The target is a HEAT repeat domain-containing protein from Psychromonas: MYPYCDKTKNIINLIGSGDAAYVPKAITCALKTLDAIAANEELDNKIREDAAFAAANLALSDYNDND

The starting design is a 79-residue minibinder: SEEALAAKRTVALRDIIAYVLSTMELGKNNPEIKAKLLVIVREIKRKLNSGLPGQDALDALESIRAKARALDAEAKAAS

The two are predicted to dock like this:
Amino acid sequence: MYPYCDKTKNIINLIGSGDAAYVPKAITCALKTLDAIAANEELDNKIREDAAFAAANLALSDYNDND
Amino acid sequence: SEEALAAKRTVALRDIIAYVLSTMELGKNNPEIKAKLLVIVREIKRKLNSGLPGQDALDALESIRAKARALDAEAKAAS
Repeated sequence: MYPYCDKTKNIINLIGSGDAAYVPKAITCALKTLDAIAANEELDNKIREDAAFAAANLALSDYNDND
Repeated sequence: SEEALAAKRTVALRDIIAYVLSTMELGKNNPEIKAKLLVIVREIKRKLNSGLPGQDALDALESIRAKARALDAEAKAAS
């Protein structure tokens, strides 16, 4: 696993600080990146599928049925 | 081959995500659409947790994709 760069570390720390207004934008950024990896036919199919699974878990795991 | 199945599962997952996210936005003020979407979201969450391999996983994802596509079309018609 490639280590995170300083910019990515800063974003992870902001999420951990409890800034709820910032979390949806960070989630959107991660989803776009994961989908781009899944869409890249030049990449190994296992890597692509892992990215698609991660995107699905991120996008759907917090969808709430109690509204 | 497993490589071909993995590629097909990836496409199905990407399609499901796209349909579900579109339906979330289109139906955000529509309780009937939201209720139907929750059923689909519960289905995909169960699949993600089950870890079913091979063709069975693909068949399940393709079934879910068909439901997601149909609901998104319903949401577009209602919007």

The site is largely helical. Target A38, A39, A52, F53, A55, A56 and L60 form a nonpolar surface that extends to Y63 in a loop, with acidic residues such as D35, D44, E49, D62 and D65 around it. The binder lays two helices across this surface. All structures and binding effects described here are computed predictions, and none is a measurement.

Each step mutates the current lead, the best design so far, which at first is the starting design.

## Step 1: R14K

For binding to the target, R14K is predicted to be detrimental. In binder helix 1, R14 forms a salt bridge with target D35 and lies against target A38 and A39. The lysine variant has no reliable bound model, so its contacts are unknown. Since lysine keeps the positive charge, arginine's longer reach or broad guanidinium group probably matters. R14 stays.

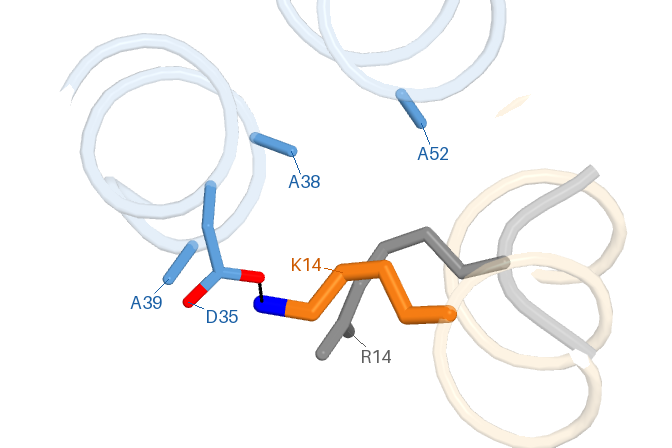
R14K beside target D35, A38, A39 and A52, with the old side chain in gray, the new one in orange and target residues in blue. Dashes in these pictures mark polar contacts in a single prediction; the discussion ignores those that don't recur across predictions.

## Step 2: E3D

The E3D variant, set against the current lead, is a stronger predicted binder. Near the start of helix 1, binder E3 makes a backbone hydrogen bond with target N45 and sits close to the like charge of target D44. D3 keeps both features, while adding a hydrogen bond and packing with N45. The shorter side chain seems to fit the asparagine better, even though the charge repulsion remains. E3D is carried forward.

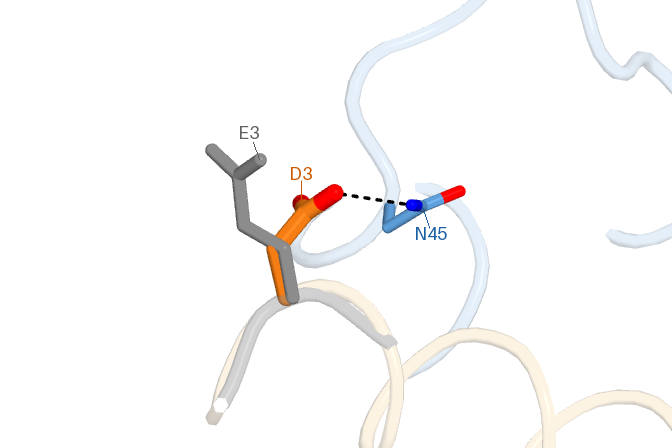
E3D shown with target N45.

## Step 3: R42K

The modelled grip of the R42K variant neither tightens nor loosens. Binder R42, in helix 2, pairs with target D65 in the starting design but has no consistent partner in the current lead. Lysine finds none either, so the exchange appears to leave the interface as it is. The lead keeps R42.

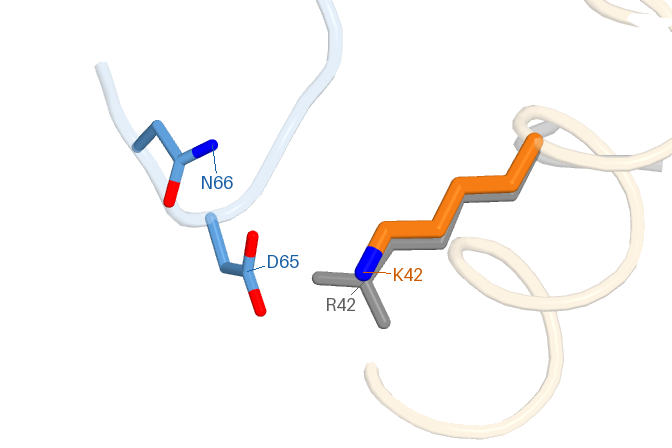
R42K near target D65 and N66.

## Step 4: L13E

Looking at L13E, the computed binding verdict is strongly unfavorable. Binder L13, in helix 1, rests on target A52 within the nonpolar surface. The glutamate variant cannot be placed on the target with confidence. A likely cause is the cost of burying a carboxylate where leucine sat, especially against an already acidic target. The mutation is dropped.

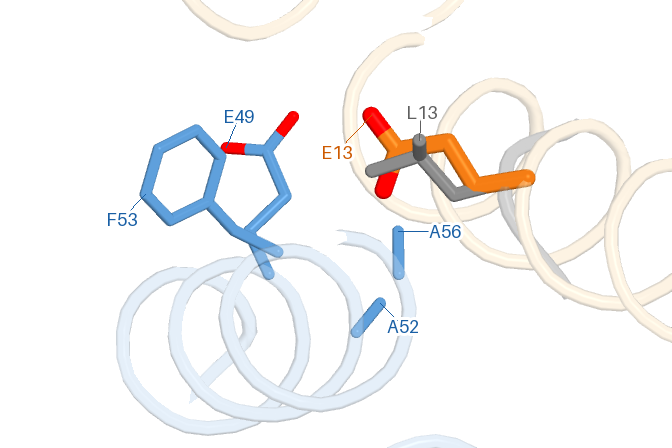
L13E with target E49, A52, F53 and A56.

## Step 5: V41I

All told, the V41I variant is expected to bind the target about as well as the current lead. Binder V41, in helix 2, leans on target Y63, and isoleucine does the same. Elsewhere, binder T10 picks up a contact with target E49, without evident benefit. Either branched hydrophobic side chain seems adequate beside the tyrosine ring, and V41 stays.

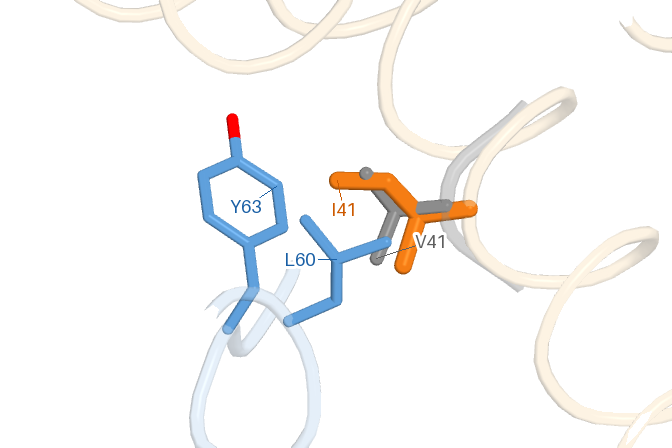
V41I next to target L60 and Y63.

## Step 6: R42Y

Should the binder carry R42Y, its affinity for the target is predicted to hold steady. Like arginine, tyrosine makes no lasting contact from this helix 2 position. Binder K45 loses its hydrogen bond to the backbone of target L60, at no clear cost. Together with R42K, this suggests that position 42 tolerates quite different side chains. The lead is unchanged.

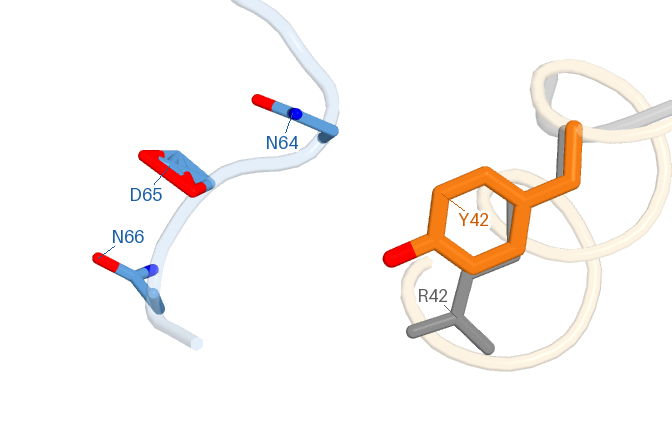
R42Y alongside target N64, D65 and N66.

## Step 7: R14W

For binding to the target, R14W is predicted to be severely detrimental. Tryptophan cannot reproduce the salt bridge from binder R14 to target D35, and its rigid ring may fit poorly where arginine lies along target A38 and A39. No trustworthy bound structure emerges, so crowding is only an inference. R14 is retained.

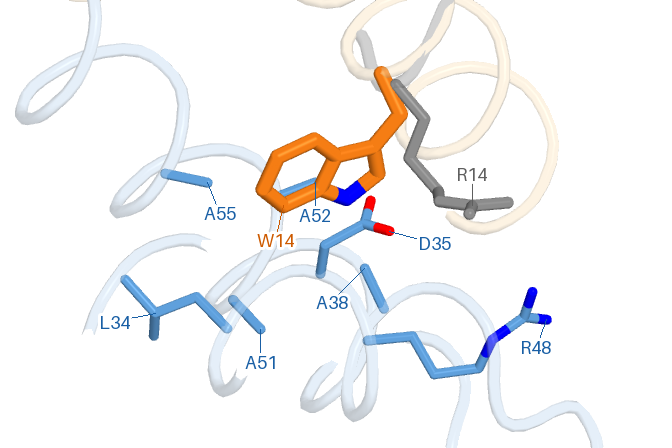
The R14W variant laid onto the earlier design's pose, with target L34, D35, A38, R48, A51, A52 and A55.

## Step 8: K45N

The K45N variant, set against the current lead, is computed to be a roughly equivalent binder. In helix 2, binder K45 hydrogen-bonds to the backbone of target L60 and lies against target L60 and S61. Asparagine gives up the packing but preserves the hydrogen bond, so a smaller polar side chain may be enough here. The lead keeps K45.

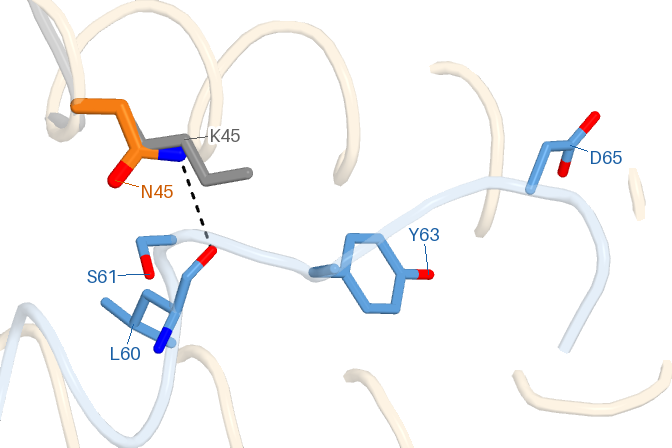
K45N with target L60, S61, Y63 and D65.

## Step 9: A6R and M24K

The modelled grip of the variant carrying A6R and M24K tightens. Both positions are in helix 1. Binder A6 touches only target N45, whereas R6 extends along target N45, K46 and E49 and forms a salt bridge with E49. Binder K24 keeps methionine's contact with target Y63 and adds a salt bridge to target D62.

Elsewhere, binder E2 no longer sits close to the like charge of target E49, and binder V20 loses contact with target L60. Long basic side chains plausibly suit these acidic margins because their stems pack while their tips pair with carboxylates. This step cannot divide the credit between the mutations, and both are carried forward.

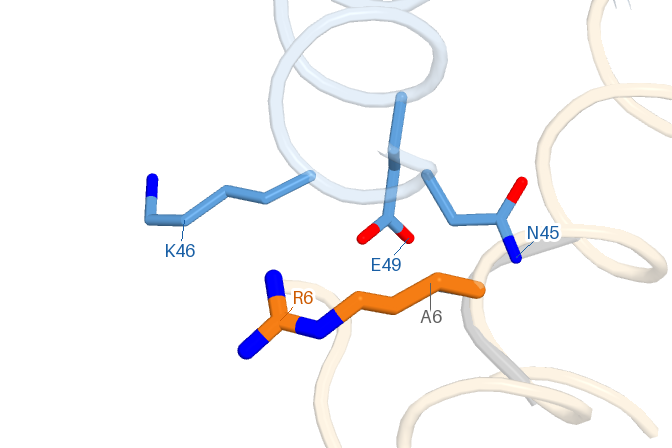
A6R with target N45, K46 and E49.

## Step 10: R6T

Looking at R6T, the predicted binding verdict is unfavorable. Threonine still touches target N45 and E49, but lacks arginine's salt bridge to E49 and its contact with target K46. Packing on E49 is also lost by binder R9 and gained by binder T10, and binder D3 is no longer close to target D44. The net loss suggests that reach and positive charge are useful at position 6. R6 stays.

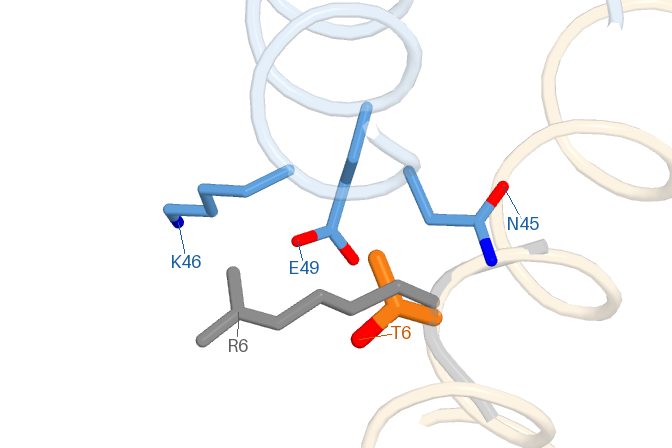
R6T beside target N45, K46 and E49.

## Step 11: R14V and L52R

All told, the variant with R14V and L52R is expected to bind much more weakly. Binder V14 only grazes target D35, A38 and A52, in place of arginine's salt bridge and packing. In a binder loop, L52 rests against target F53, while R52 finds no stable partner. A new salt bridge from binder K45 to target D65 does not compensate. Either mutation could account for the decline, and neither is kept.

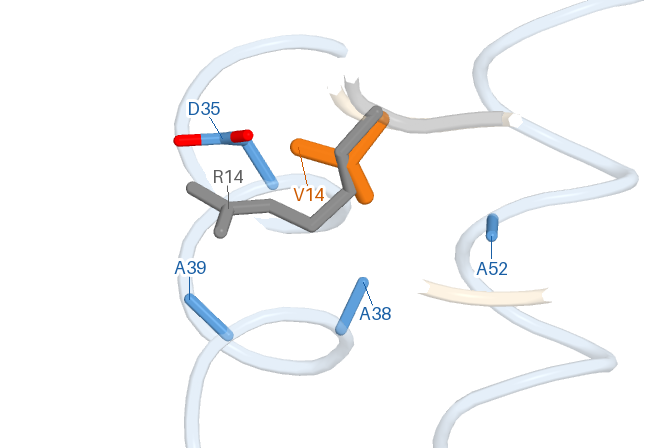
R14V with target D35, A38, A39 and A52.

## Step 12: R6S and T10I

Should the binder carry R6S and T10I, its predicted affinity falls sharply. Binder S6 touches target N45 and E49 and hydrogen-bonds to E49, but the salt bridge and the contact with target K46 are gone. One turn along helix 1, T10 sits against target A38 and R48 and hydrogen-bonds to the E49 backbone. Isoleucine, which has no hydroxyl, contacts R48 and E49 without that bond.

Binder D3 also loses its hydrogen bonds to target N45, along with its closeness to target D44. New nonpolar contacts from binder L13, I16 and V20 to target F53, L60 and A59, respectively, do not rescue the variant. Weaker polar anchoring early in helix 1 is a plausible cause, though neither mutation is isolated. Both are dropped.

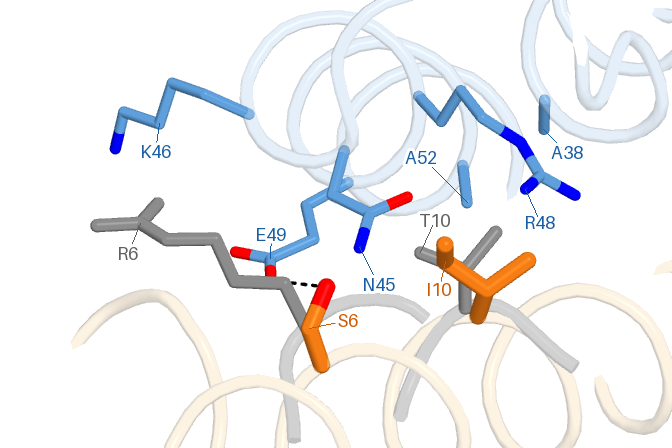
T10I and R6S with target A38, N45, K46, R48, E49 and A52.

## Step 13: R14L and L21V

For binding to the target, R14L with L21V is computed to be highly detrimental. Binder L14 preserves the packing against target A38 and A39 but cannot pair with target D35. Further along helix 1, L21 only brushes target A59, and V21 has no regular contact. Binder V20 regains target L60. The missing salt bridge is the likelier cause, given the other position 14 variants, but L21V may contribute. Neither mutation is kept.

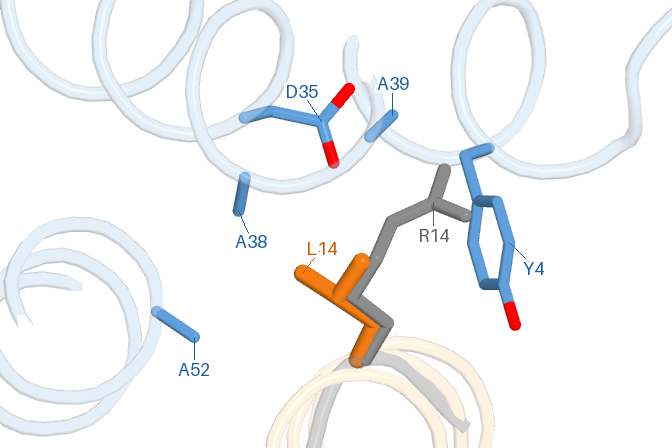
R14L, with the old binder laid onto the new pose, beside target Y4, D35, A38, A39 and A52.

## Step 14: R14H

The R14H variant, set against the current lead, is a far weaker predicted binder. Histidine hydrogen-bonds to target D35, but the salt bridge and the packing on target A38 and A39 disappear. Binder L13 gains contact with target F53. A short, mostly neutral ring apparently cannot replace arginine's combination of charge and reach, even when it touches the same aspartate. R14 stays.

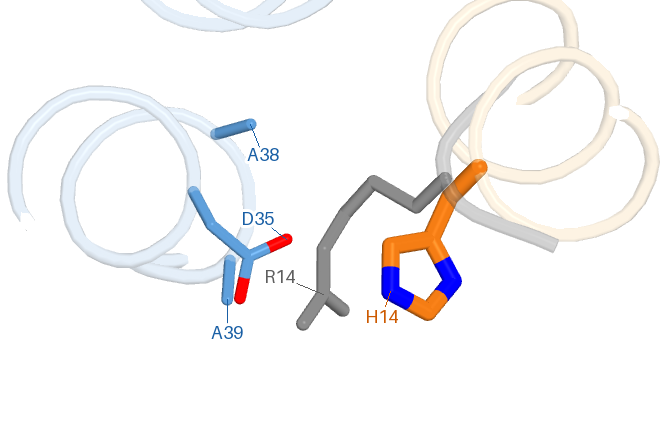
R14H next to target D35, A38 and A39.

## Step 15: K45Y

The modelled grip of the K45Y variant loosens greatly. In the current lead, binder K45 hydrogen-bonds to the backbones of target L60 and Y63 and lies against target L60 and D65. Tyrosine loses all of this and merely skims target N57, while binder L48 comes away from target A56. Since asparagine keeps a backbone bond and is tolerated in an earlier lead, the problem is probably a bulky ring that fails to make that bond, more than the lost charge. K45 is retained.

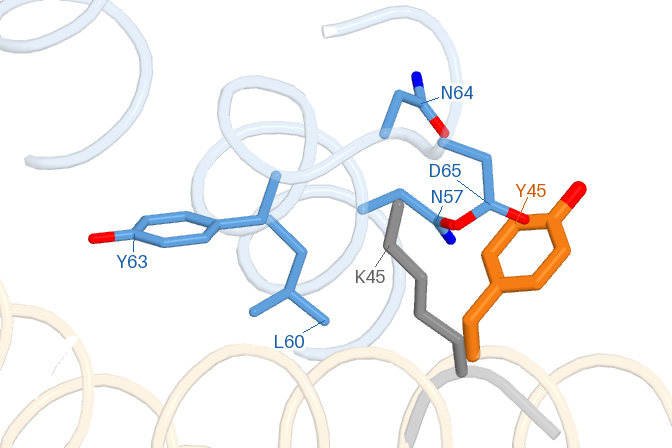
K45Y with target N57, L60, Y63, N64 and D65.

## Step 16: I44F

Looking at I44F, the predicted binding verdict is favorable. Binder I44, in helix 2, contacts target L60, while phenylalanine spans both target A56 and L60. The larger ring probably covers this nonpolar patch more fully, using the room left by the small alanine. Next to it, binder K45 trades its hydrogen bond to the L60 backbone for a salt bridge with target D65, which may also contribute. I44F is carried forward.

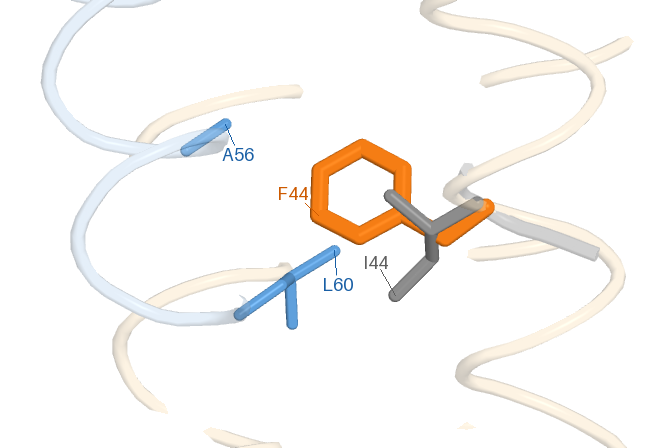
I44F beside target A56 and L60.

## The resulting design

The best design overall carries E3D, A6R, M24K and I44F. It is predicted to bind far better than the starting design, and its interface is modelled with confidence.

Its sequence is: SEDALRAKRTVALRDIIAYVLSTKELGKNNPEIKAKLLVIVREFKRKLNSGLPGQDALDALESIRAKARALDAEAKAAS

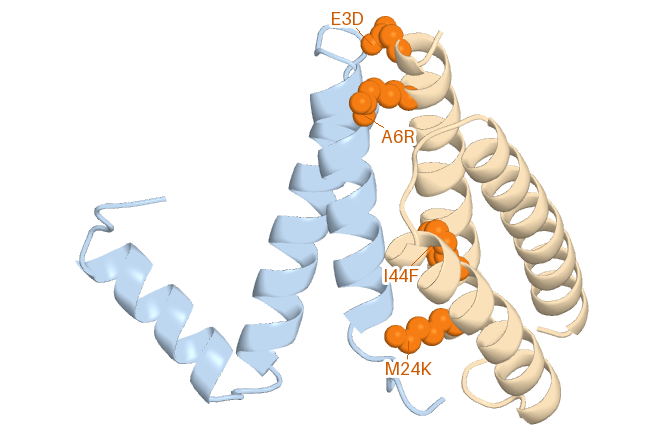
The whole final complex, with the target in pale blue, the binder in pale orange and side chains that differ from the start as orange spheres.

## What this target wants

The predictions favor a hydrophobic center. Binder L13 and I17 cover target A52, A55 and A56, while binder F44, L48 and L52 cover target F53, A56 and L60. Binder L38 and V41 meet target Y63. An aromatic ring suits position 44, and valine or isoleucine serves at 41. The case for binder I17, L38 and L48 rests on modelled contacts alone.

Around that center, they favor long basic side chains facing the target's acids. Arginine at binder position 14, paired with target D35, outperforms every replacement tried, including lysine. Binder R6 and R9 pair with target E49, and binder K24 with target D62, although the separate contributions of R9 and K24 are untested. Hydrogen bonds appear to matter too: from binder D3 to target N45, from binder T10 to the target E49 backbone, and from lysine or asparagine at binder position 45 to the backbone around target L60 and Y63. Binder position 42 looks permissive, although R42 reaches target D67 in the final model.

The predictions argue against an acid at binder position 13, tyrosine at 45, replacing R14, or shortening R6, whether alone or together with loss of the T10 hydroxyl.